# Shaping a nanobody against a K Homology domain-containing protein

The target is a K Homology domain-containing protein from Bacteroidota: MKQSEIKVNIIGGHLDIFLSHRQDEIDSKIIKSDEILIHGNPEGLKSLAKLLIQIADLNQEKTDAKSLPLGAREHLHLIPNIELSKSSIEVIIGRLDAKGTGDFYDRFIPREL

The starting nanobody, numbered sequentially along its chain, is: QVQLVESGGGMVQPGGSLRLSCAASGFTIRYAAMSWVRRAPGKGPEWVSTIYSLSGYTDYADSVKGRFTISRDNAKNTLYLQMNSLKPEDTALYYCAKGNQLFRGIIEYWGQGTQVTVSS

Modelled complex:
Amino acid sequence: MKQSEIKVNIIGGHLDIFLSHRQDEIDSKIIKSDEILIHGNPEGLKSLAKLLIQIADLNQEKTDAKSLPLGAREHLHLIPNIELSKSSIEVIIGRLDAKGTGDFYDRFIPREL
Amino acid sequence: QVQLVESGGGMVQPGGSLRLSCAASGFTIRYAAMSWVRRAPGKGPEWVSTIYSLSGYTDYADSVKGRFTISRDNAKNTLYLQMNSLKPEDTALYYCAKGNQLFRGIIEYWGQGTQVTVSS
């Protein structure tokens, strides 16, 4: 039995995504900061932008329940040496809102103004 | 051909534990997003947990967080769900599910399911 058909935009060009762990020492204290660096050539960056828009535009409520169950969230997997450079880490880009309820993850803390 | 075969279901009292297994064949589980999905009597599919491909990062529905643990054995190509502190509302048919390679929230393949019944 066929599942719902989903059109997928492929990453073109070059996309290099990695985690940078920085440490500084100030007054004998270690200060740690982590950064995610998203680098790409123009084609790579544009292809990523298209995928981001695609996941944002997905109507999770109208997606067939066998394809996206209650409580699930759509997301993209970008894998080193497949969509991403060999130097990349695995990247997961997903919706915060759960199908059915619209709830965000318990870990989500909104920013303050 | 992709096959997913669940096992380990059964009857258990509230507060009890069960461990579900899902034997996968036709693909390498390490490179897939793998999920557990359950269907309670008279209800549609409900997502329970996912283990992401290479990273092994795990995520859980709020209703099972802290009680259930998803894991995998890449050498055995097997997915697990350890269920502790079981409640009557956990009663359902539990399915192993393989997500789409790129859009992991979209399920491509289901197993046949294993029944979990929690009652006194």
């Amino acid at each position: 039995m066929k599942q719902s058909e989903i059109k997928v935009n492929i990453i073109g060009g070059h996309l290099d995504i990695f985690l940078s762990h920085r440490q500084d020492e100030i007054d004998s204290k270690i200060i740690k900061s982590d950064e995610i660096l998203i680098h790409g050539n123009p084609e790579g960056l544009k292809s990523l932008a298209k995928l981001l828009i695609q996941i944002a535009d997905l109507n999770q409520e109208k997606t067939d329940a066998k394809s996206l169950p209650l409580g699930a969230r759509e997301h993209l997997h970008l894998i080193p040496n497949i969509e991403l450079s060999k130097s990349s880490i695995e990247v997961i880009i997903g919706r915060l809102d759960a199908k059915g309820t619209g709830d965000f993850y318990d870990r989500f803390i909104p920013r303050e103004l | 051909q992709v096959q997913l075969v669940e096992s380990g279901g059964g009857m258990v009292q509230p507060g009890g534990s069960l461990r579900l297994s899902c034997a996968a064949s036709g693909f390498t589980i390490r490179y897939a997003a793998m999920s557990w999905v359950r269907r309670a009597p008279g209800k549609g599919p409900e997502w329970v947990s996912t283990i992401y491909s290479l990273s092994g990062y795990t995520d859980y529905a709020d209703s099972v967080k802290g009680r259930f643990t998803i894991s995998r054995d890449n050498a055995k190509n097997t997915l697990y769900l350890q269920m502790n502190s079981l409640k009557p509302e956990d009663t359902a048919l539990y399915y192993c599910a393989k997500g789409n390679q790129l859009f992991r929230g979209i399920i491509e393949y289901w197993g046949q399911g294993t029944q979990v019944t929690v009652s006194s």

All structures and outcomes here are computed predictions, not measurements, and real binding may differ.

## CDR3 and the target strand around His75

What does R104G+I106Q do in the binder's CDR3? By the model, this mutant is more likely to bind, and it becomes the working design. Gly104 gives up arginine's contacts with target His77 but keeps the backbone hydrogen bond to target His75. Gln106 rests against target Glu74, as isoleucine does, and adds a hydrogen bond. An amide plausibly suits that acidic neighbour, though either substitution could supply the gain.

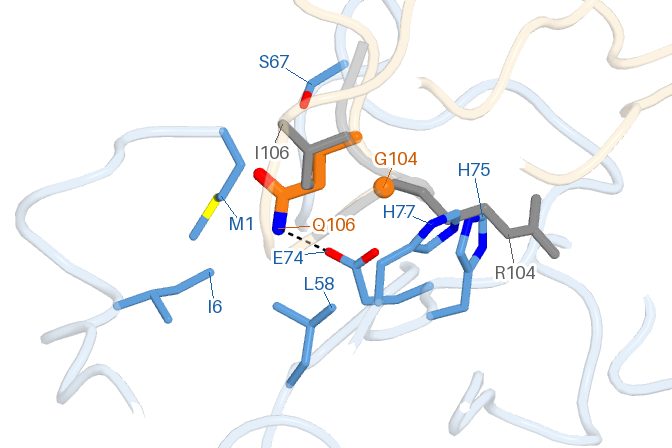
R104G+I106Q near target Glu74, His75 and His77, with old side chains gray, new ones orange and target residues blue. Each close-up shows one of several predicted models, with close polar atoms joined by dashes; the text counts only contacts that most of the models share.

What if the working design then takes G105S+Q106I? Predicted binding becomes less likely, so neither substitution stays. Ser105 hydrogen-bonds to target His75 and the Arg73 backbone, but both positions lose their hydrogen bonds to target Glu74. The salt bridge from binder Lys65 to target Asp106 also goes. The new bonds apparently cannot repay these losses.

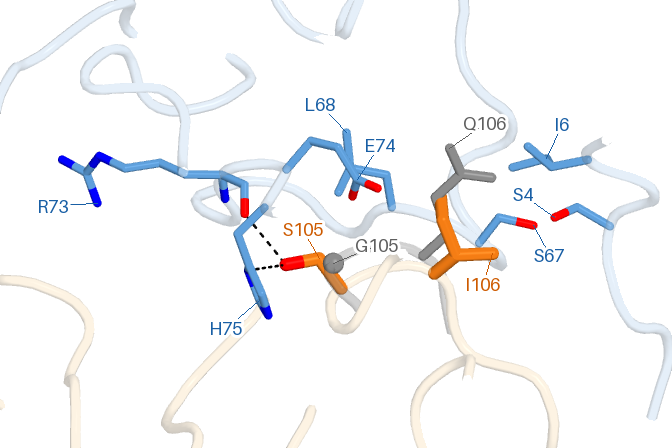
G105S+Q106I beside target Arg73, Glu74 and His75.

## The CDRs around target Leu76 and His77

How does Y52R+L102F, spanning CDR2 and CDR3, fare? The model finds it less likely to bind than the working design. Arg52 keeps tyrosine's contact with target Ile92 but trades His75 for His77. Phe102 retains the backbone bond to target His77 while leaving hydrophobic Val8 for Glu83, perhaps a poorer partner for a nonpolar ring. Binder Leu54 also loses its backbone bond to target Glu90.

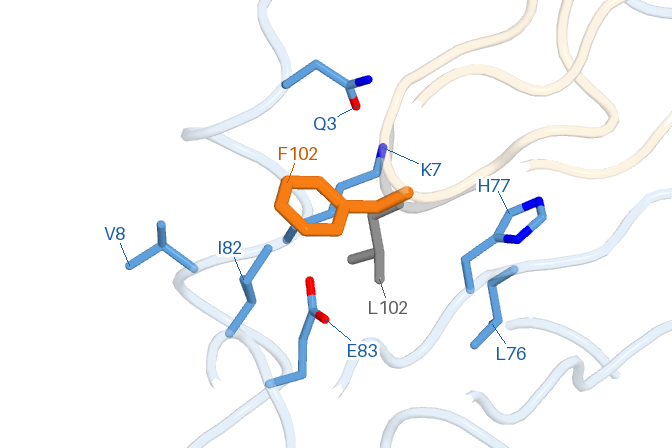
L102F with target Val8, His77 and Glu83.

What comes of the tyrosines in A33Y+F103Y? The mutant is less likely to bind, by the model. In CDR1, Tyr33 lies against target His75 and hydrogen-bonds to His77, residues that alanine only grazes. However, Phe103 nestles among target Ile6, Val8, Leu51, Glu74 and Leu76, whereas Tyr103 makes only glancing contact. This largely hydrophobic patch may accommodate a hydroxyl poorly.

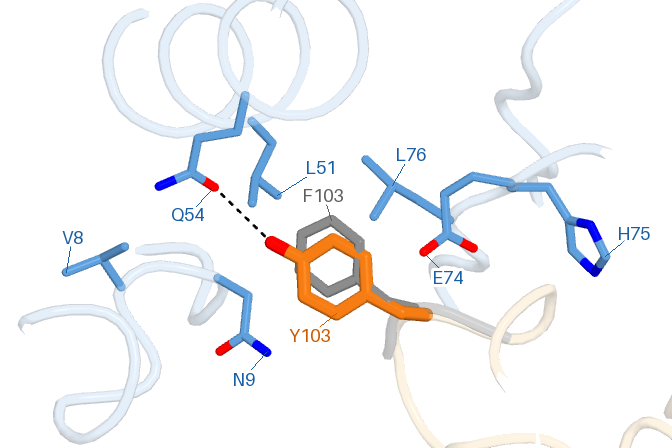
F103Y with target Val8, Leu51, Glu74 and Leu76.

And Q101Y+G105L, both in CDR3? Here the predicted chance of binding falls sharply. Gln101 only brushes target His77, while Tyr101 reaches target Ile79 and Ile82. Yet Leu105 loses glycine's backbone bond to target Glu74 without finding firm contacts, and binder Pro45 parts from target Pro69. Bulk at position 105 may displace the loop.

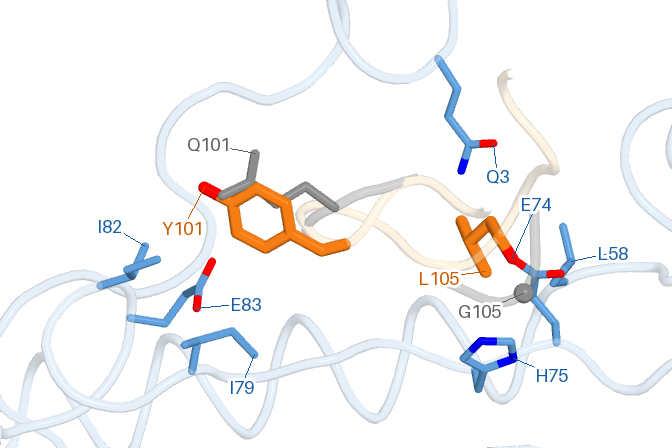
Q101Y+G105L near target Glu74, Ile79 and Ile82, with the old binder laid onto the new pose.

Where does L54H+L102Y lead? It gives a mutant the model considers less likely to bind. In CDR2, His54 touches target Ile79 and Glu90 but lacks leucine's backbone bond to Glu90. Tyr102 stays against target Val8 and hydrogen-bonds to its backbone, while losing the pairing with target His77. The original main-chain bonds may be worth more than the added contacts.

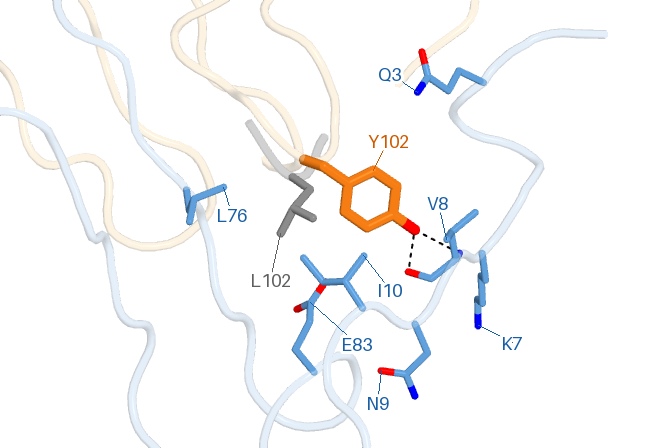
L102Y beside target Val8, Asn9 and Leu76.

What happens when adjacent CDR3 residues change in G105Y+Q106N? Binding is predicted to be much less likely. Gly105 and Gln106 each hydrogen-bond to target Glu74, whereas their replacements merely skim the surface. Tyrosine may be too large for this close approach, and asparagine too short to reach as glutamine does.

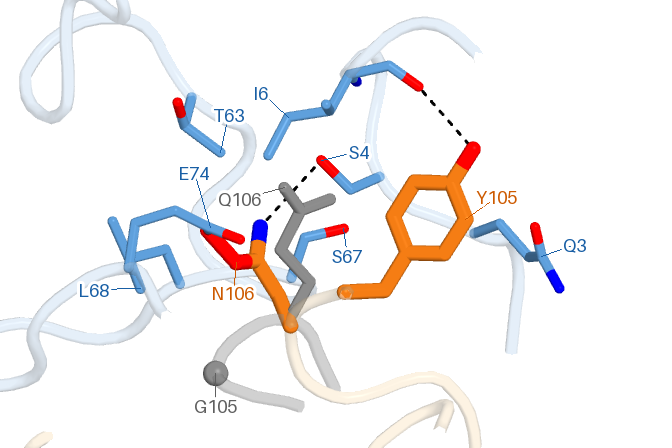
G105Y+Q106N near target Ile6, Ser67 and Glu74, with the old binder superimposed on the new pose.

## CDR2 and target Glu90

How does the target receive the CDR2 substitutions L54R+D59T? By the model, this mutant is less likely to bind. Arg54 forms a salt bridge with target Glu90 in place of leucine's close contact and backbone hydrogen bond. Thr59 sits against target Tyr105, as aspartate does. Pairing opposite charges need not help, possibly because it costs a well-placed backbone bond here.

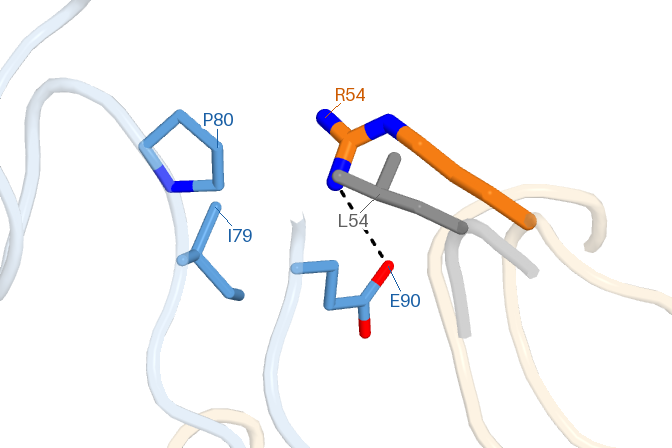
L54R with target Ile79, Pro80 and Glu90.

What about exchanging hydrophobic side chains with L54F+F103V? The modelled likelihood of binding drops. Phe54 meets target Ile79 and Glu90, again without the backbone bond. Of the target patch surrounding binder Phe103, the smaller Val103 holds only Val8. This suggests that position 103 needs reach as well as hydrophobicity. The working design still carries only R104G+I106Q.

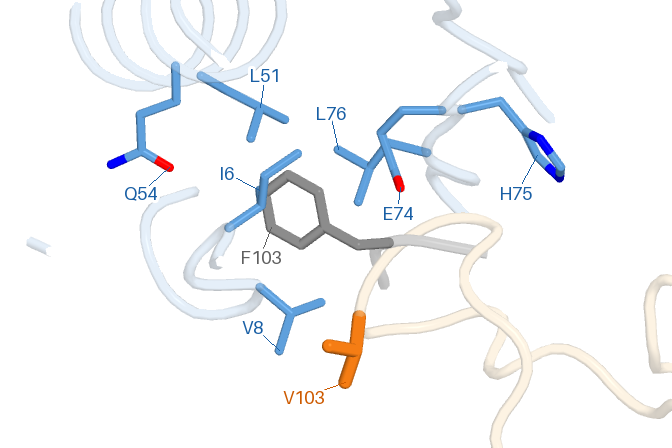
F103V with target Ile6, Val8, Leu51 and Leu76.

## The target loops around Ser67 and Glu90

What follows from G105R+I107S in CDR3? The mutant is far less likely to bind, by the model. In the working design, Gly105 bonds to target Glu74, while Ile107 pairs its backbone with target Ser67 and leans on Pro69. The mutant cannot be placed reliably, so crowding at 105 and lost hydrophobic contact at 107 are only possible explanations.

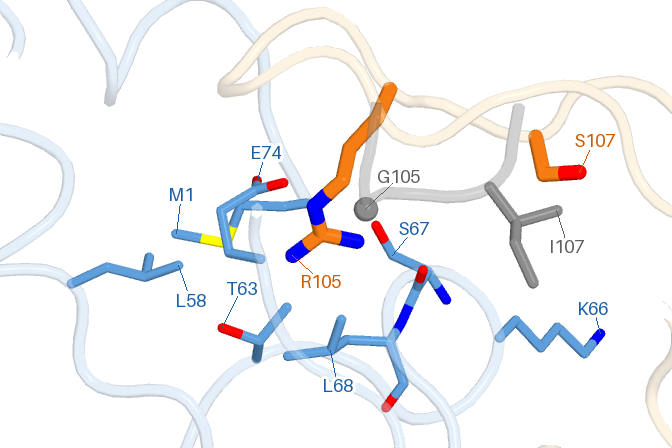
G105R+I107S laid onto the working design's pose, near target Ser67, Leu68 and Glu74.

How does G104L+I107R compare? Its predicted chance of binding is much lower than the working design's. It alters residues whose backbones pair with target His75 and Ser67, and no dependable arrangement emerges to show new contacts. Since the starting Arg104 also pairs with target His75, size at 104 seems an incomplete explanation; a charge beside target Pro69 may contribute.

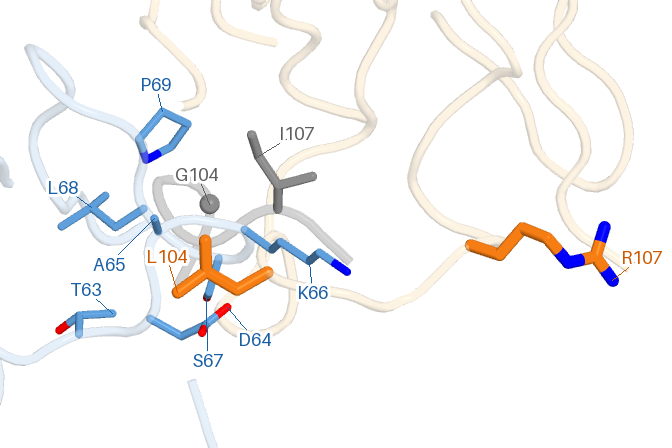
G104L+I107R overlaid on the working design's pose, with target Lys66, Ser67 and Pro69.

What does Y52M+L54N do in CDR2? It makes binding far less likely in the model. The substitutions remove the ring lying against target His75 and Ile92 and the leucine beside target Glu90. The mutant's position is uncertain, but flexible methionine and small, polar asparagine may fail to reproduce those shapes.

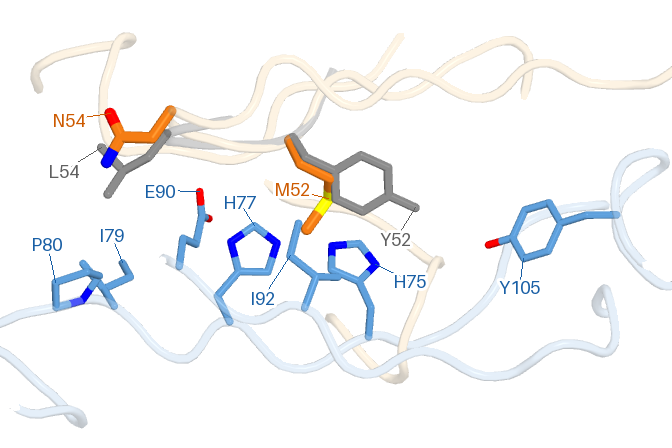
Y52M+L54N laid onto the working design's pose, near target His75, Glu90 and Ile92.

## The hydrophobic patch around target Leu51

What is the effect of Y57R+F103Y? The model judges this mutant less likely to bind. CDR2 position 57 stays peripheral, grazing target Arg107 before and Ile92 after. Tyr103 again sits loosely where phenylalanine fits closely, and binder Gly105 switches its backbone bond from target Glu74 to His75. Seeing Tyr103 loosen alongside different partner substitutions strengthens the case against its hydroxyl.

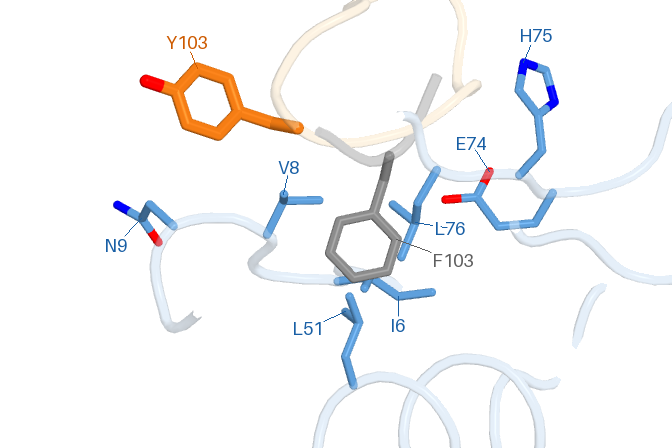
F103Y with target Ile6, Val8, Asn9 and Leu76.

And if CDR3 takes F103H+I107D? Predicted binding becomes much less likely. Phe103 contacts target Leu51 and Leu76, and Ile107 contacts target Pro69, but the model offers no trustworthy placement for their replacements. Burying polar histidine and charged aspartate against these nonpolar surfaces would probably be costly.

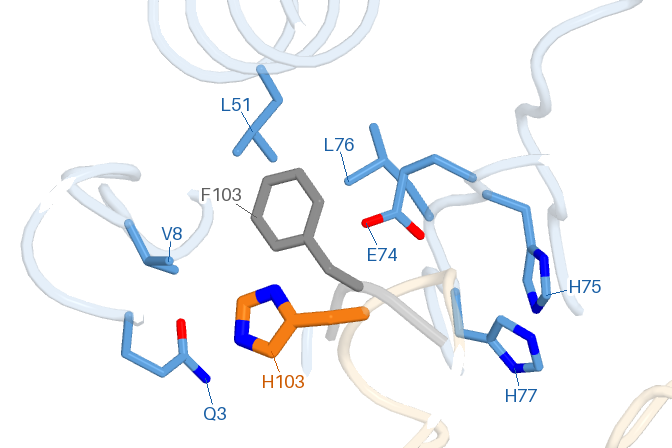
F103H overlaid on the working design's pose, with target Val8, Leu51 and Leu76.

## CDR3 and its neighbouring loops

What do the small hydroxyl-bearing residues of A33T+G105S bring? They leave the mutant far less likely to bind, by the model. Thr33 turns alanine's faint contact with target His77 into a hydrogen bond. Ser105 again exchanges the bond to target Glu74 for bonds to Arg73 and His75, and binder Gly104 loses its backbone pairing with target His75. Even serine may disturb the loop's alignment.

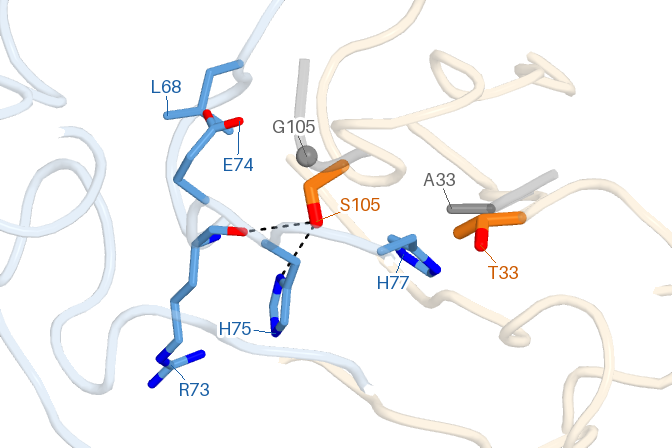
A33T+G105S beside target Arg73, Glu74, His75 and His77.

How does S55H+I107S turn out? The model makes it much less likely to bind. In the working design, Ser55 bonds through its backbone to target Glu90, and Ile107 holds target Ser67 and Pro69. The mutant's contacts are too uncertain to read. Every mutant replacing Ile107 shares this uncertainty, which implicates that position without isolating it.

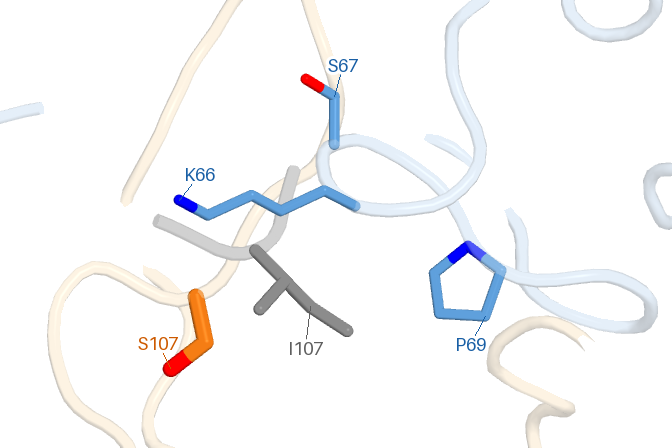
I107S with target Lys66, Ser67 and Pro69.

What about I29F+N100L, in CDR1 and CDR3? This mutant is more likely to bind, by the model, and becomes the working design. Neither position touches the target consistently, before or after. Elsewhere, binder Tyr31 settles against target Ile79 and Ile82, and binder Asp59 gains a hydrogen bond to target Tyr105. The substitutions may reshape the loops from within, but their own contacts do not explain the gain.

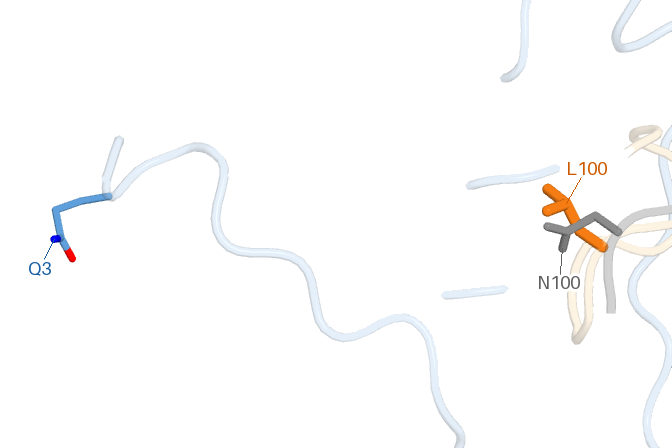
N100L with target Gln3.

## The whole interface

The best design carries I29F+N100L+R104G+I106Q and is predicted to be far more likely to bind than the starting nanobody: QVQLVESGGGMVQPGGSLRLSCAASGFTFRYAAMSWVRRAPGKGPEWVSTIYSLSGYTDYADSVKGRFTISRDNAKNTLYLQMNSLKPEDTALYYCAKGLQLFGGQIEYWGQGTQVTVSS

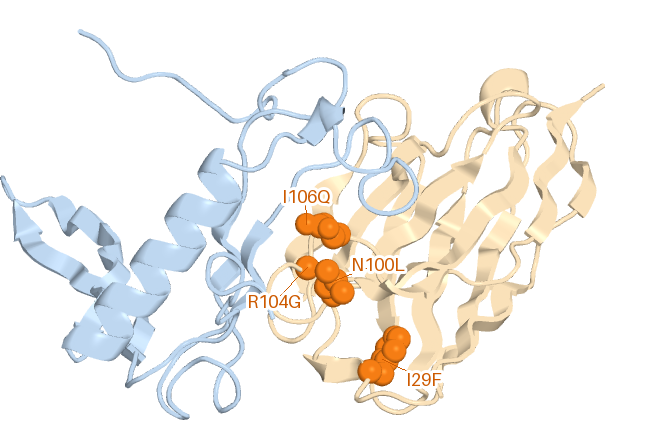
The final complex, with the target pale blue, the binder pale orange and side chains that differ from the start as orange spheres.

Because substitutions come in pairs, preferences at single positions remain inferences. The predictions favor a CDR3 whose backbone lies along the target strand, with Leu102 bonding to target His77 and Gly104 to target His75. They favor glycine at 105 and glutamine at 106 beside target Glu74. Hydrophobic side chains flank this stretch: Phe103 against target Leu51, Ile55 and Leu76, and Ile107 against target Pro69.

In CDR2, they favor aromatic Tyr52 against target His75 and Ile92, with binder Ser53, Leu54 and Ser55 hydrogen-bonding to target Glu90. Framework residues Val37, Pro45, Trp47 and Trp110, never varied here, hold the target loop from Ala65 to Ala72. The binder's hydrophobic pair Phe29 and Leu100 appears to help indirectly.

The predictions disfavor adding a side chain at binder position 105, placing polar or charged residues at 107, making 103 smaller or more polar, and gaining side-chain contacts at the expense of backbone hydrogen bonds.